The target is a phosphoribosyltransferase family protein from Alphaproteobacteria.

Target sequence: ALESLYAIPCKTLHAAPLLADWIRAEVEAPLIIGPDVESEQWVAAVAARVGAPHVVLSKQRLGDREVRIGLPDLAAHRGRRTVLIDDIASSGRTLVAAAEALGLQGFAPPVCVVVHAVFGDDALARLQAVAQQIVSTDSIPHPTNAIWLAPLIAGRRP

Starting minibinder sequence: QLPYFNFEEKSYRAISFYYILEYYLEKYGSKYKKYFEEFVEMLNKGESEEKLEEFVKKVLRKIKR

Here is the predicted structure of the unmutated complex.
Amino acid sequence: ALESLYAIPCKTLHAAPLLADWIRAEVEAPLIIGPDVESEQWVAAVAARVGAPHVVLSKQRLGDREVRIGLPDLAAHRGRRTVLIDDIASSGRTLVAAAEALGLQGFAPPVCVVVHAVFGDDALARLQAVAQQIVSTDSIPHPTNAIWLAPLIAGRRP
Amino acid sequence: QLPYFNFEEKSYRAISFYYILEYYLEKYGSKYKKYFEEFVEMLNKGESEEKLEEFVKKVLRKIKR
């Protein structure tokens, strides 16, 4: 029946356990950082599975024409390895801005973990300049792929 | 509702692309329905994985803008 055609999960929520398992295995003492308040439930789910704290980015309005990405006060998390997570990495501007802001607060370059690696060549190079490591699921073929969807797809086939 | 296709005749990669677009159709509704229908049409025509990938990336770029 048609139900089996729609049962295989590639939704962001279903990818969260795979991201979390990779982070738990590969990153010591992580701090999970999500892209916005709207994603906080997803970010919290990743963080809970890792056993790590989380925060989300905010926007700051600086005037009528300008909004910047802001970070909360992270003093309580000093010494942790920051992990920036997102569902789609395209231009990478938010990730780069977040990585730069973390550097200004004294954190080491972050690990970036994304679901869909859409990156243009310029975006990847810019992010590589400010990140320790960039990994993605294999949903889109890309040199950063390190998190494999096959077990999820294979486990859901009728 | 959603266009039908036979998963048993499709590669793991093509199936993954289908579910990426289905997720965003569900999340954002009718705005992306035309893109999803176009993608299923490409699947049914047997378009190459390279062409399917380029299409999916195009849609994801629009979503992220």

All structures and outcomes here were predicted by computation, and none was measured in an experiment.

The first mutant combined E53F, L60I and I63R, and scored far below the starting design, which remained the current lead. These residues of binder helix 3 had rested against the target: E53 on P141, I63 on I88, and L60 among I88, H116, V118 and I140. The mutant could not be placed reliably. Disturbing this largely hydrophobic patch may have been costly, but no single replacement could be blamed.

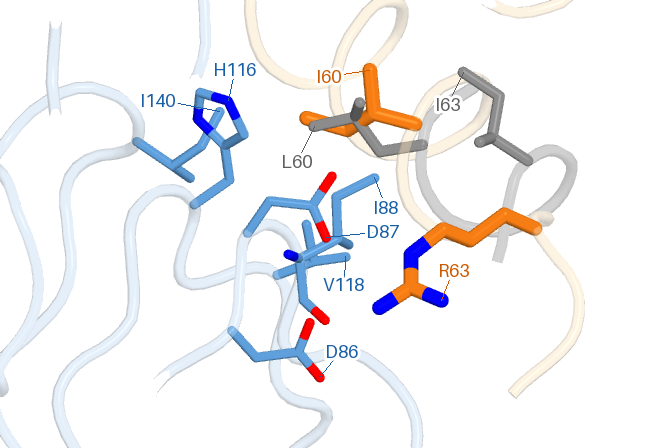
L60I and I63R are overlaid on the earlier pose near target I88, H116, V118 and I140, with old side chains gray, new ones orange and target residues blue. Here and below, any dashes link polar atoms that lie close in one sampled model; the text follows the consensus of the predictions, so the two can differ.

Y12F, F17T and Y19I together fell far below the current lead. In binder helix 1, F12 kept the contacts with target L149, A150 and I153 but, lacking a hydroxyl, lost the hydrogen bonds to D138 and the A150 backbone. The smaller T17 only grazed target S139 and I140, while position 19 traded I8 and C10 for L13 and I153 as the binder moved. Their separate effects were unresolved.

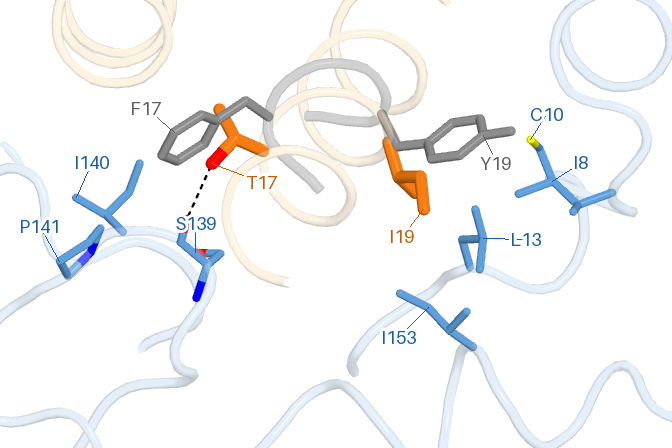
Y19I and F17T are shown with target I8, C10, L13, S139, I140 and I153.

A mutant carrying Y19F, E53R and R61A scored below the current lead. R53 still met target P141, but F19 lost I8 and C10, and the short A61 hardly reached V118. The binder repositioned, and its F17 left target I140. The combined loss of nonpolar contact may have explained the drop.

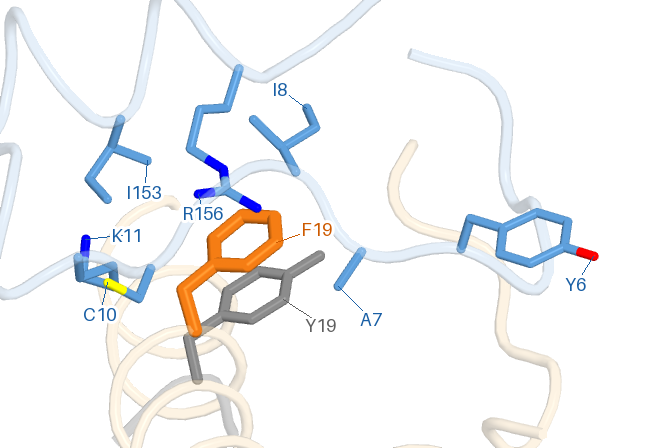
Y19F is shown near target I8, C10 and I153.

Y23F scored about level with the current lead and was not kept. The tyrosine in binder helix 1 had leaned on target T12, whereas phenylalanine brushed L13 and H14 in an altered pose, and binder K64 lost target S90. The hydroxyl seemed dispensable.

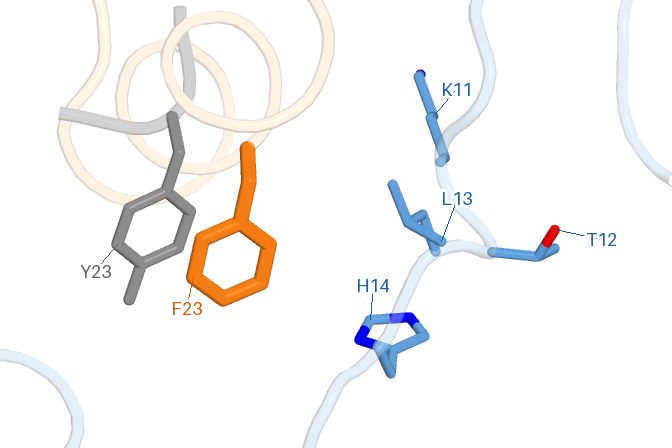
Y23F is shown beside target T12, L13 and H14.

With Y23L, K27Y and L60G, the mutant landed far below the current lead. Binder Y27 gained a hydrogen bond to target D87, but the binder shifted, and its Y24 and K64 lost their bonds to that aspartate. L23 left target T12, and G60 gave up the leucine's hydrophobic contacts. Glycine also destabilizes helices, making L60G a plausible, though unproven, cause.

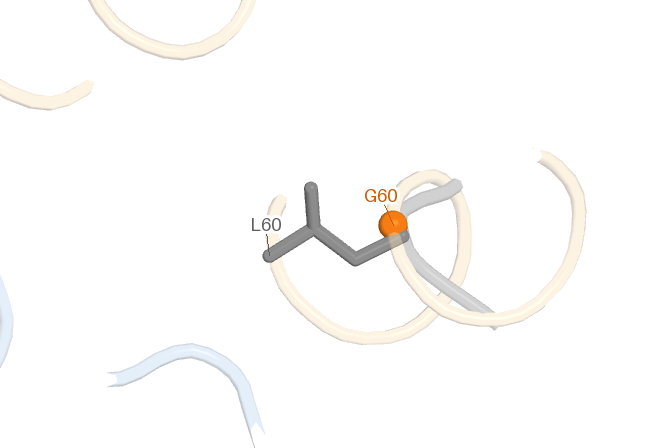
L60G is shown with the old binder overlaid on the new pose and no target residue close enough to draw.

Y12V scored on a par with the current lead, which stayed in place. The binder moved, and valine retained neither the tyrosine's hydrogen bonds nor its packing against target L149, A150 and I153. The contacts did not explain why this cost so little.

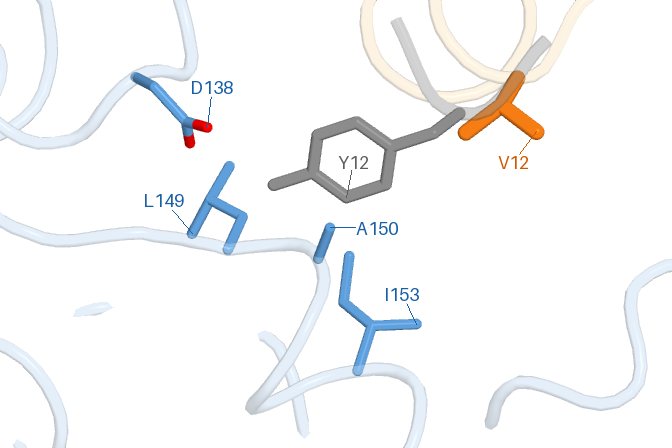
Y12V is shown with target D138, L149, A150 and I153.

The combination of Y19F, I20E and E53D came in far below the current lead. Binder Y19 had contacted target I8 and C10, I20 had met H116 and S139, and E53 had met P141. No dependable binding arrangement emerged for the mutant. Burying a charge at position 20 might have been unfavorable, but that replacement was never tested alone.

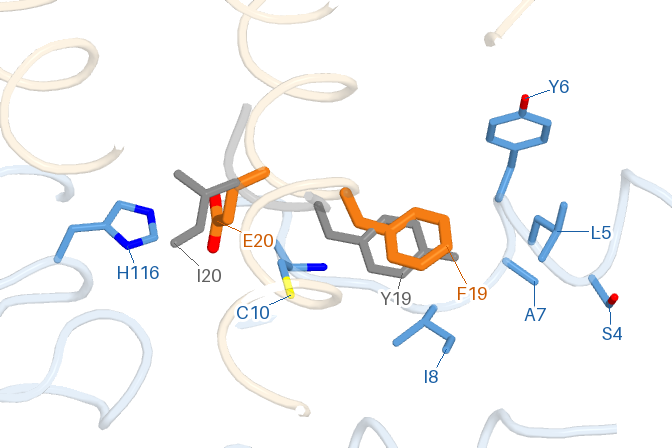
Y19F and I20E are overlaid on the earlier pose near target I8, C10 and H116.

Y23D matched the current lead without displacing it. Aspartate exchanged the ring's packing against target T12 for glancing contact with K11, T12 and L13. Since both phenylalanine and a small charged residue were tolerated, binder position 23 probably contributed little.

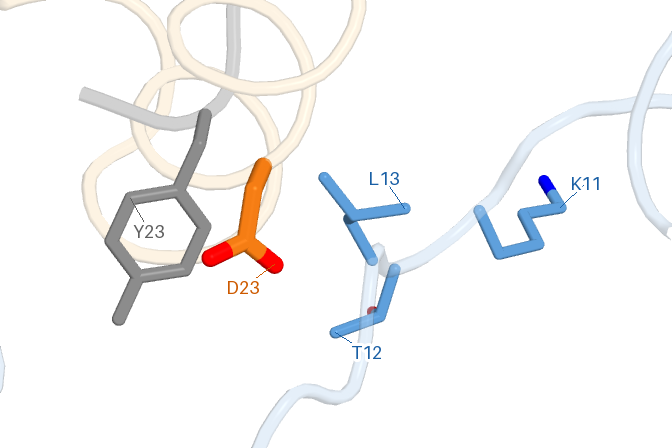
Y23D is shown beside target K11, T12 and L13.

Y12D also scored about even with the current lead and was set aside. Aspartate kept only the contact with target I153, while binder F7 picked up target P158. Together with Y12V, this suggested that the tyrosine's hydrogen bonds were not essential, however convincing they looked.

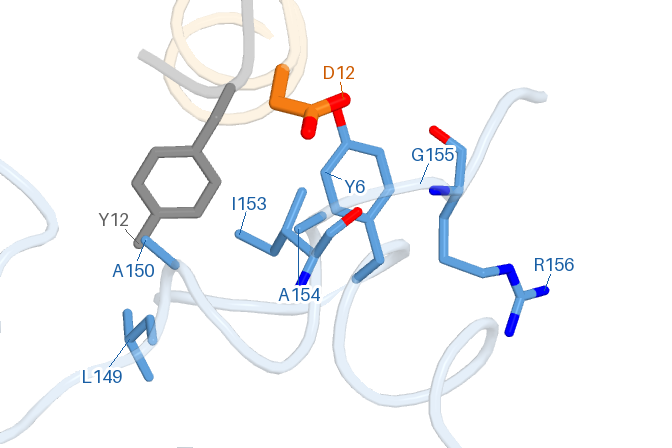
Y12D is shown near target L149, A150 and I153.

F7Y left the score essentially unchanged, so the current lead stood. The phenylalanine, in a binder loop, had touched target I8, but tyrosine found no lasting partner. That contact appeared to matter little.

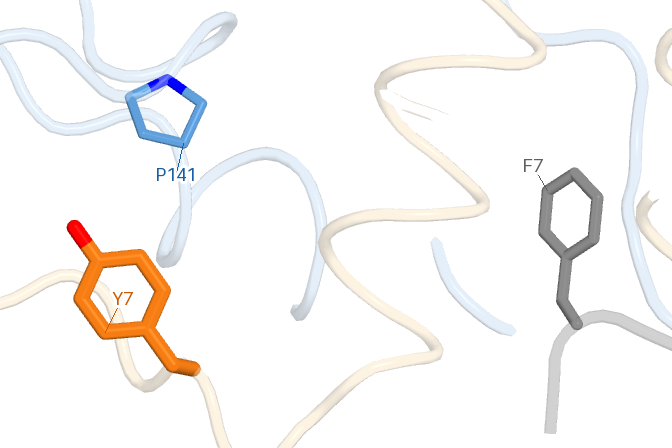
F7Y is shown near target P141, with the old binder overlaid on the new pose.

Y19F, R61K and K64M put the next mutant far below the current lead. F19 kept target C10 but lost I8, and K61 still met V118. In the binder's terminal loop, neutral M64 kept its packing with target I88 but lost the salt bridges to D86 and D87, the hydrogen bond to the I88 backbone and the S90 contact. As the binder shifted, its L60 left target H116 and I140, and its Y23 left T12. Removing a positive charge beside two aspartates was a likely contributor, although the effects could not be separated.

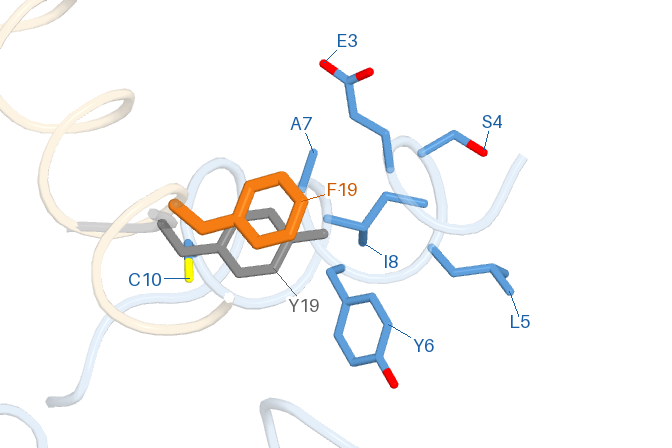
Y19F is shown near target Y6, I8 and C10.

E22Q scored much like the current lead and was not adopted. The glutamate in binder helix 1 had no stable partner, and its neutral counterpart only skimmed target I8 and C10. New contacts from binder F36 and V40 to target L5 brought no evident benefit.

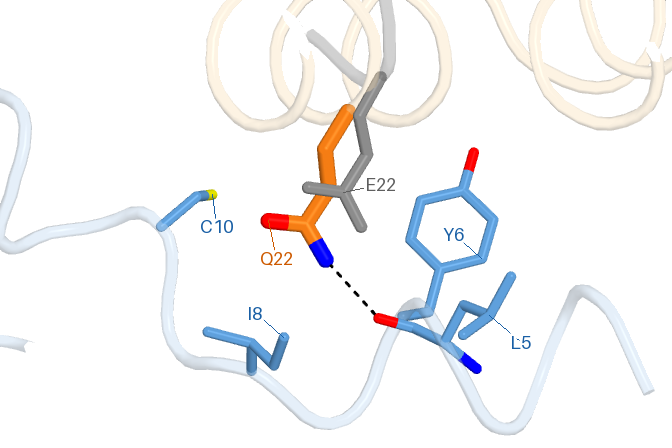
E22Q is shown with target L5, I8 and C10.

R61I tied roughly with the current lead, which was retained. Isoleucine lay against target V118 just as arginine had. This site on binder helix 3 apparently had no need of the charge.

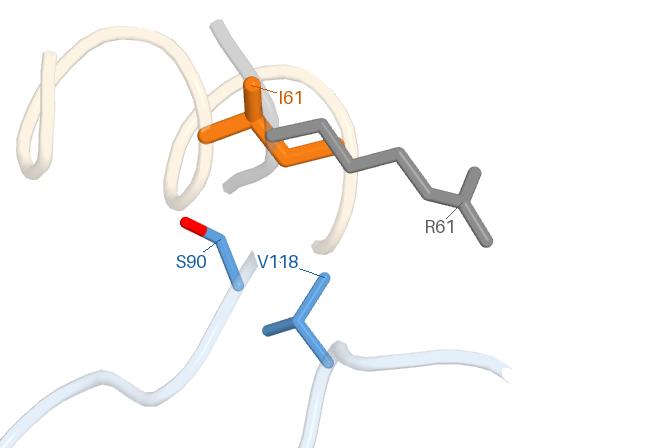
R61I is shown with target S90 and V118.

S16I scored above the current lead and took its place. The small serine in binder helix 1 had scarcely reached target S139 and L149, whereas isoleucine fitted against both and against I153. Filling this mostly hydrophobic space probably improved predicted binding, even though binder Y23 lost target T12 and binder K64 lost its salt bridge to D87.

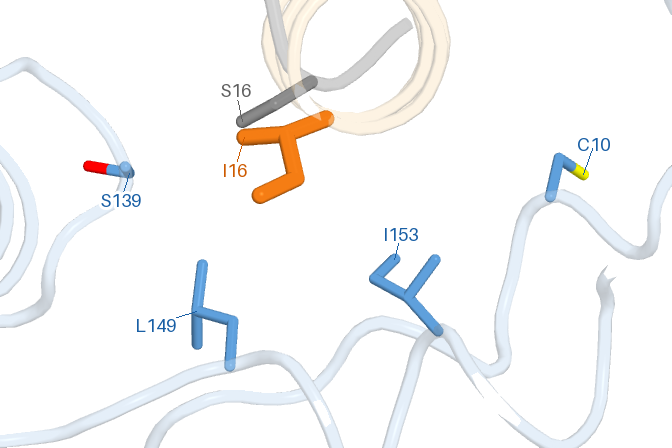
S16I is shown with target S139, L149 and I153.

F7D, made on the S16I design, scored about the same as that current lead and was dropped. Aspartate lost the phenylalanine's contact with target P158, and binder Y19 lost target I8. Again, loop position 7 seemed permissive.

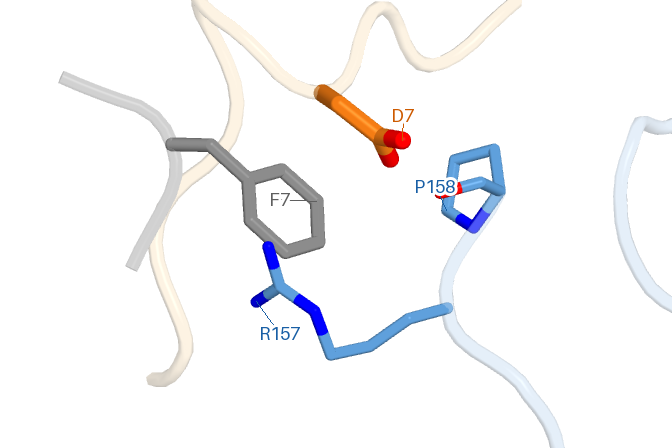
F7D is shown near target R157 and P158, with the old binder overlaid on the new pose.

K10L, I20T and L25A together lifted the mutant above the current lead, and all three were carried forward. Binder positions 10, in a loop, and 25, in helix 1, had no consistent target contact before or after. The smaller T20 kept target H116 but released S139. Binder K64 regained its salt bridge to target D87 while losing its hydrogen bond to the I88 backbone, and binder Y19 lost I8. These mixed changes did not clearly explain the gain, and no replacement could be credited alone.

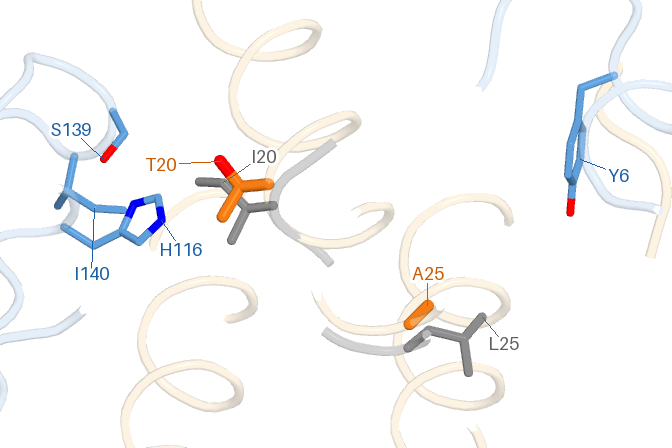
I20T and L25A are shown with target Y6, H116, S139 and I140.

The best design overall carried K10L, S16I, I20T and L25A. It scored far above the start and had a confidently predicted interface.

Final sequence: QLPYFNFEELSYRAIIFYYTLEYYAEKYGSKYKKYFEEFVEMLNKGESEEKLEEFVKKVLRKIKR

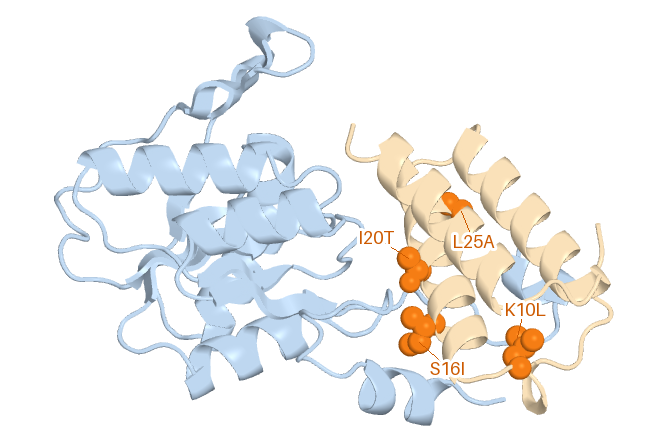
The final complex is shown with the target pale blue, the binder pale orange and the side chains that differ from the start as orange spheres.

For this target, the predictions favored a hydrophobic side chain such as isoleucine at binder position 16, against target S139, L149 and I153. This was the only improvement traced to one replacement. They also favored keeping binder L60 among target I88, H116, V118 and I140, a positive K64 beside target D86 and D87, and Y19, which ended up against target L13, I153 and R156. Every mutant altering these three scored lower, though always with other replacements present. The same caveat applied to binder E53, next to target P141.

Binder R13 and Y24 supplied hydrogen bonds, to the backbone of target D138 and S139 and to D87 respectively, but were never varied. Uncharged threonine was accommodated at position 20 beside target H116, while positions 7, 12, 22, 23 and 61 tolerated the single replacements tried. The predictions argued, tentatively, against glycine or isoleucine at 60, a negative charge at 20, and loss of the positive charge at 64.